Designing a minibinder against an Aquimarina glutaredoxin domain-containing protein

The target is a glutaredoxin domain-containing protein from Aquimarina, or possibly one domain of it.

Target sequence: MKKTLYTFILLISYTLVAQEKPVRLVEEILKKRTILYVQNDTDSEKSVFLKVNPTGYRKSAQRPIIKKIPAKSKSQMLILIPLTDVESSYTYNLIVNDELETMQVDRSKGPKKEAPVSSIMRAEHIVFTKKDCKKCELLISKLQAKYIKFREVNIDTKNRYRDYLWELLDKDGYNKSMVAAPLGIISGKLYYPIDNLDGFVELASNKPK

Starting binder sequence: SDEARKDLALSAIEFYAYLIQEVRDGGGEFTEESLERKIRNYEEYLRENFNVSDEELAEARREGEEIYRDLTA

Here is the predicted structure of the unmutated complex.
Amino acid sequence: MKKTLYTFILLISYTLVAQEKPVRLVEEILKKRTILYVQNDTDSEKSVFLKVNPTGYRKSAQRPIIKKIPAKSKSQMLILIPLTDVESSYTYNLIVNDELETMQVDRSKGPKKEAPVSSIMRAEHIVFTKKDCKKCELLISKLQAKYIKFREVNIDTKNRYRDYLWELLDKDGYNKSMVAAPLGIISGKLYYPIDNLDGFVELASNKPK
Amino acid sequence: SDEARKDLALSAIEFYAYLIQEVRDGGGEFTEESLERKIRNYEEYLRENFNVSDEELAEARREGEEIYRDLTA
């Protein structure tokens, strides 16, 4: 049983190593500096782009470095000199000319860009609600009964609409740590408190969505 | 991270713009058309996913061109 486990662990480790890229960044850590190289294990010369974003190193010009790396070779790209009493780290972008197709991001799987909240507020009616809010339920019912389109946003939990609401409240000089629901947006304008539900509904019905 | 993906896409535009200059000078192994198409794919990705402005995209192209001029001057 123990020999079978060791064999399985070795096979997993071997497959992980087999996925190493043939053109890659290689690091040499010395006492007073870190040297960054690009290793080209392929049979052809590669043009590479390297941009390093260091933190905790002596300032160097942060220009991208573009070099041709001969086949089956390692070329020095950059020397980083760490500061004595701080943590140091870096990030980098390494781009190889024949990997241009692999650098293309699949737009169907990339993060979707959400519209800015300010744009949504100009285009839509918004009702901010809390849990267990009878006045919120009544307002929503009145809007629905008149077929008025609106976006319902719960503010009991943090979200980007709640964050923007507090920006608006701050700009309006609201100085309390809590705010009563419901609140509303019509044509980009904030309404709070909503004391007259029928008045709010009428105002929303008169503004094109 | 989203910031890392944005930075990588902008870096790709810089590199492709550099390679276009090399092709125009008779070097390189790609066509200008294929490199320009790759740039447009990254520009579309950046507009759709990060609201990157046309000026920011143009700046990335100019930076790649400037690198080429500096290395070949």

All structures and binding effects described here come from computation, not from measurement.

1. The mutant combines L8->M in the binder's first helix with I67->F in its third. L8 packs against target N93, I95 and M103, and I67 against target P64. The pair is predicted to be tolerated, leaving affinity about the same. The binder shifts, M8 trades target M103 for V105, and F67 adds contacts with target R63 and I66. Gains and losses may simply balance, and the starting design remains the parent.

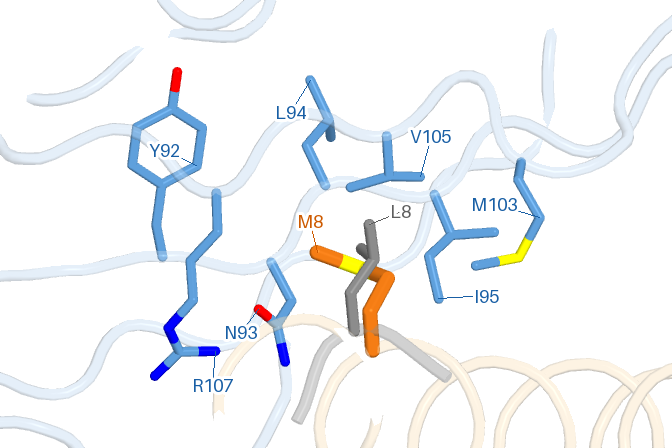
L8->M near target N93, I95, M103 and V105, with the old side chain in gray, the new one in orange and target residues in blue. In every panel, a dashed line is a polar contact in that particular model; some don't hold up in repeat predictions, and the text doesn't count them.

2. L71->Q replaces a third-helix leucine that only grazes target I66. This mutant is predicted to bind better and becomes the parent. Q71 also makes little contact with I66, but the binder moves: its F30 gains a contact with target E99, while its E29 loses a hydrogen bond to target N97. A polar side chain may suit the rim of the interface, although these contacts do not explain the gain.

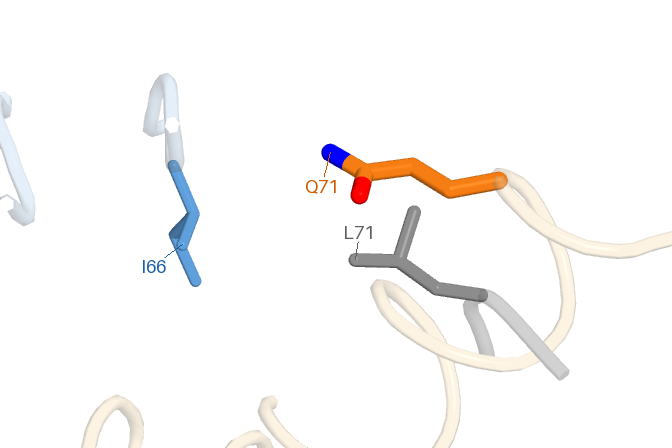
L71->Q beside target I66.

3. D7->Y changes a first-helix aspartate that forms a salt bridge with target K51 and a hydrogen bond with target N93. Predicted affinity falls sharply, and the replacement is dropped. The mutant cannot be placed on the target with confidence. Tyrosine is bulky and uncharged, so it probably cannot reproduce the close polar pairing of a short carboxylate.

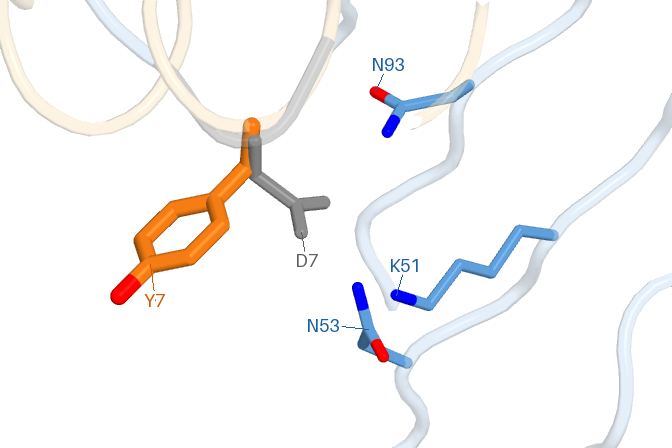
D7->Y overlaid on the parent's pose, with target K51, N53 and N93.

4. E22->K reverses the charge of a first-helix residue that makes a salt bridge with target K68. The replacement is predicted to be damaging, so the parent stays. The new lysine lies near K68, the binder shifts, and its F30 loses contact with target D98. Exchanging an attraction for a repulsion is the likely cause.

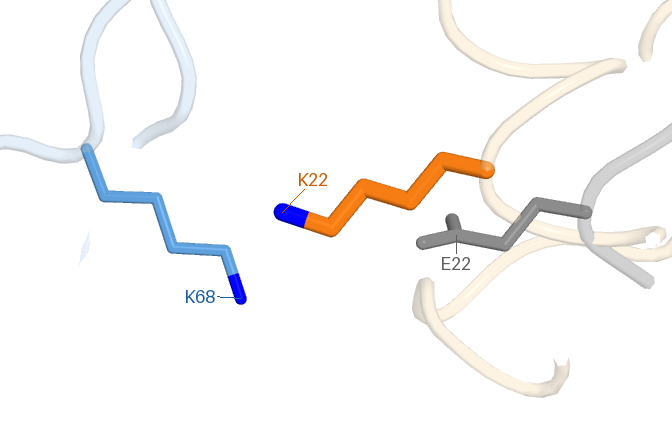
E22->K beside target K68.

5. E14->M in the first helix comes with N49->E in the second. E14 only brushes target F49 and P64, and binder N49 has no lasting contact with the target. Together they are predicted to be advantageous, and both pass into the new parent. M14 packs against F49 and P64, whereas binder E49 stays off the interface. Binder E29 also regains its hydrogen bond to target N97. Methionine plausibly suits those two nonpolar rings better than glutamate does, but neither replacement is tested alone.

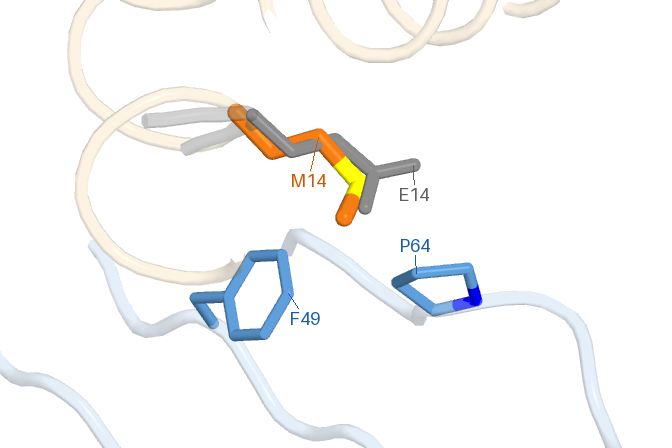
E14->M with target F49 and P64.

6. S11->D alters a first-helix serine that rests against target F49 and hydrogen-bonds to target N93. The mutant is predicted to bind far worse and is discarded. No reliable binding arrangement emerges. The site probably needs a small, neutral, polar group, and aspartate would press a charge against an aromatic ring.

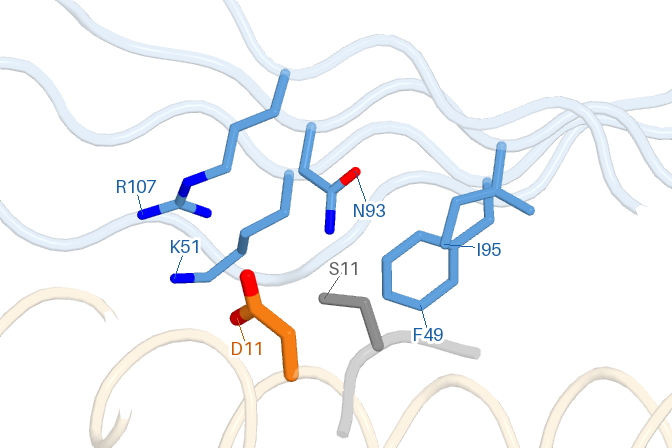
S11->D among target F49, K51, N93 and I95.

7. R5->N is paired with E22->K, both in the first helix. R5 makes only fleeting contact with target D106 and S108, while E22 has its salt bridge to target K68. Predicted affinity falls, and neither replacement is kept. In the shifted complex, N5 packs against target V105 and K22 again faces K68. The charge reversal, already unfavorable alone, could account for the loss, so the effect of R5->N remains uncertain.

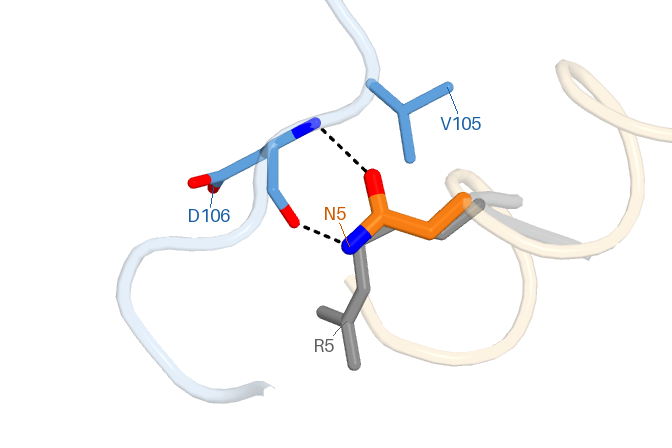
R5->N near target V105 and D106, with the parent overlaid on the mutant's pose.

8. Y18->D replaces a first-helix tyrosine that packs against target I66. The prediction is that this mutant binds worse, and the parent is retained. The binder moves, though D18 still touches I66. A broad aromatic ring probably covers the isoleucine better than a small, charged side chain can.

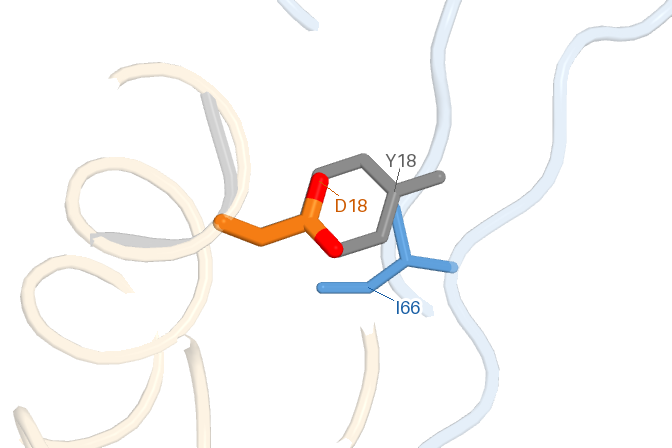
Y18->D beside target I66, with the parent overlaid on the mutant's pose.

9. S11->I returns to the serine that contacts target F49 and N93. This replacement is predicted to be severely damaging and is not kept. I11 packs against F49 and target I95 but cannot hydrogen-bond to N93. As the binder shifts, its D7 loses both target K51 and N93, and its L8 also leaves N93. The branched side chain seems to push a whole polar network apart. As with aspartate, a larger residue appears to be a poor substitute for serine.

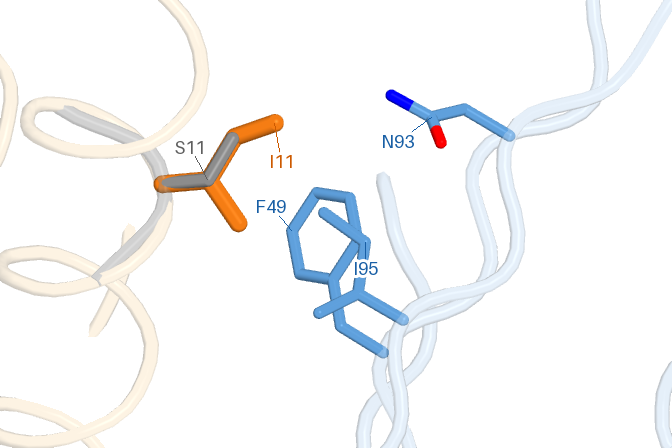
S11->I with target F49, N93 and I95, with the parent overlaid on the mutant's pose.

10. F30->N lies in the loop after the binder's first helix, where phenylalanine packs against target N97. Predicted affinity rises, making this mutant the parent. The binder resettles with N30 hydrogen-bonded to N97, while its E29 gives up its own bond to that residue. Binder L19 now packs against N97 as well. An amide is probably a better partner than a phenyl ring for this polar target loop.

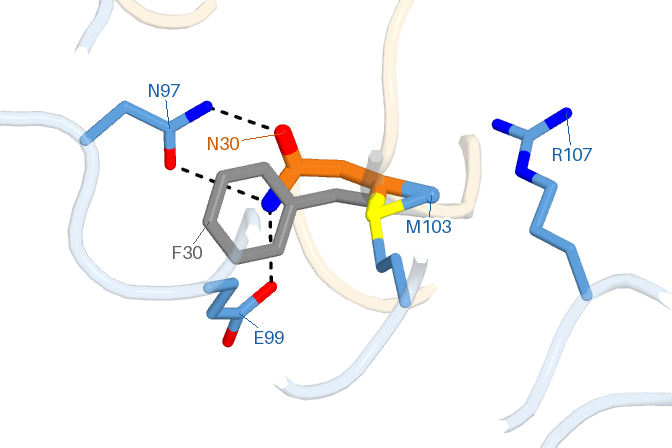
F30->N near target N97 and E99, with the parent overlaid on the mutant's pose.

11. The mutant carries Y18->M in the first helix and E33->W in the second. Y18 lies against target I66, and E33 scarcely reaches target K113. It is predicted to bind much worse, and both replacements are dropped. The binder shifts, M18 still contacts I66, and W33 finds no consistent partner. Losing the aromatic ring may matter, as it seems to with aspartate, but the two replacements cannot be separated here.

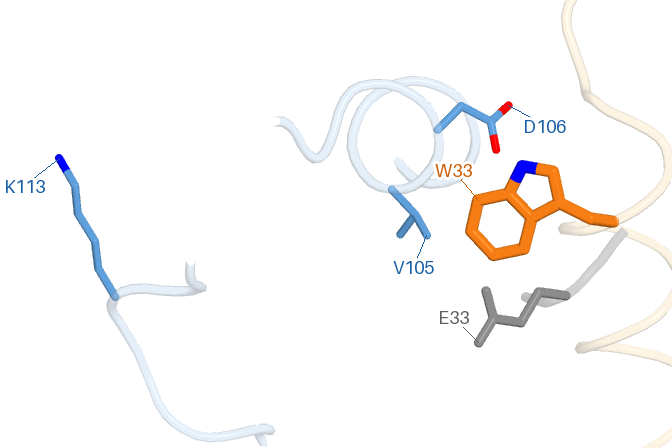
E33->W near target V105, D106 and K113.

12. F15->I changes a first-helix residue that packs against target S47, V48, F49, I66, I95 and N97. Predicted affinity falls steeply, so F15 stays. The mutant has no dependable position on the target. Isoleucine is also hydrophobic, but it is shorter and branched, and probably cannot fill the space that the flat ring occupies between the target's strands.

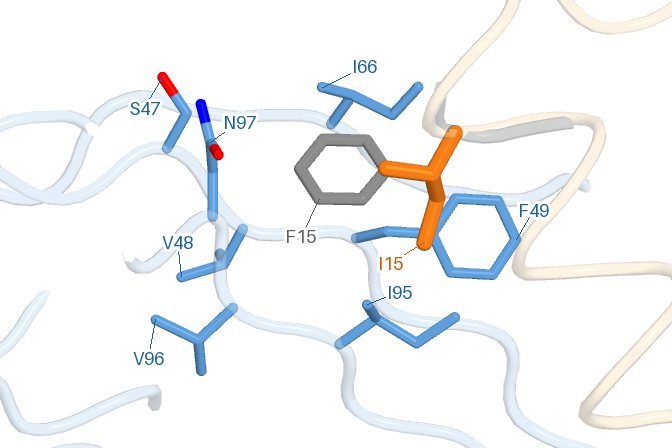
F15->I overlaid on the parent's pose, with target S47, V48, F49, I66, I95 and N97.

13. This mutant combines D2->E in the first helix, E29->R in the loop, and N41->Q and Y42->Q in the second helix. D2 has no stable contact, and E29 just grazes target E99. N41 packs against and hydrogen-bonds to target S118, while Y42 hydrogen-bonds to target E167 and packs against target K171. The combination is predicted to bind better and becomes the parent. The binder shifts, its R29 forms a salt bridge with E99, and its K38 gains one with target E101. Binder E2, Q41 and Q42 make no persistent contacts. Better charge pairing with the acidic target loop is a plausible reason, although no single replacement can be credited.

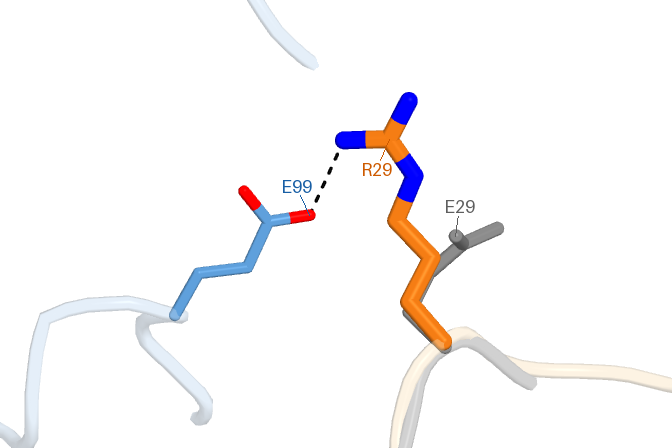
E29->R beside target E99, with the parent overlaid on the mutant's pose.

14. Q71->L restores the original third-helix residue. In the current parent, Q71 hydrogen-bonds to the backbone of target I66. The reversal is predicted to be damaging, and glutamine is retained. The binder moves, and L71 makes only marginal contact with I66. Leucine's side chain cannot form the hydrogen bond, which likely explains the loss and agrees with the earlier preference for glutamine.

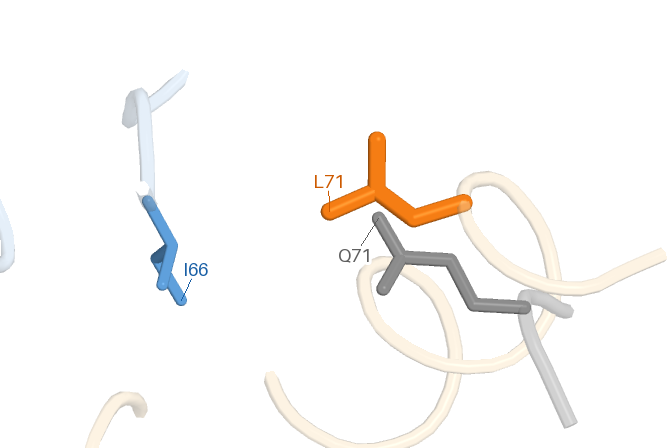
Q71->L beside target I66.

15. D7->E lengthens the first-helix aspartate by one methylene group. D7 now pairs with target K51 and hydrogen-bonds to target N53 and N93. Predicted affinity falls, and the parent is unchanged. E7 keeps K51 and N53 but loses N93. With the binder displaced, its S11 also loses N93, and its K38 loses target E101. Taken with the tyrosine mutant, this suggests that side-chain length matters here as well as charge.

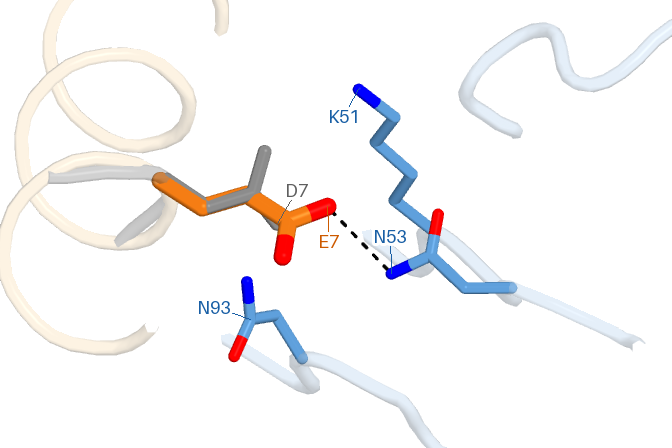
D7->E with target K51, N53 and N93, with the parent overlaid on the mutant's pose.

The best design overall is mutant 13, which carries D2->E, E14->M, E29->R, F30->N, N41->Q, Y42->Q, N49->E and L71->Q. It is predicted to bind far better than the starting design, and its interface is modelled with confidence.

Final binder sequence: SEEARKDLALSAIMFYAYLIQEVRDGGGRNTEESLERKIRQQEEYLREEFNVSDEELAEARREGEEIYRDQTA

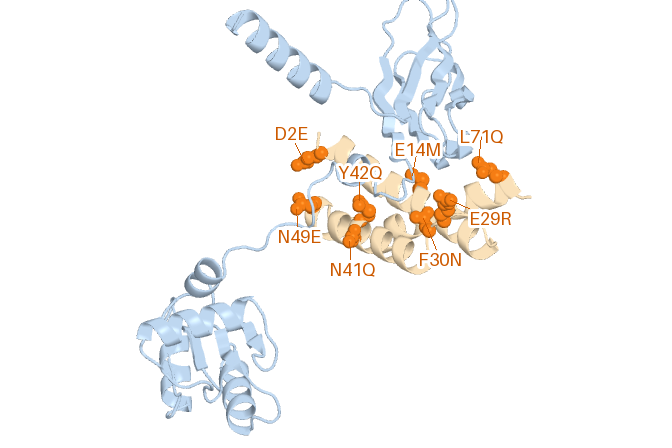
The whole final complex, with the target in pale blue, the binder in pale orange and side chains that differ from the start as orange spheres.

Against this target, the predictions favor a first helix that fits closely onto the target's strands. Binder F15 provides the central aromatic anchor among target F49, I66 and I95. Beside it, binder Y18 covers I66, and nonpolar M14 lies against target F49 and P64, though M14 is never tested alone. Binder position 7 favors a short acid for target K51, N53 and N93, and position 11 a small hydroxyl for N93.

Around this core, the predictions favor matched polar partners: binder E22 for target K68, an amide at position 30 for target N97, and glutamine at position 71 for the backbone of target I66. Salt bridges from binder R29, K38 and D70 to target E99, E101 and R63, respectively, are present in the final model, but their separate contributions are untested. The predictions argue against enlarging binder positions 7 or 11, removing the aromatic rings at 15 or 18, or placing a positive charge opposite target K68.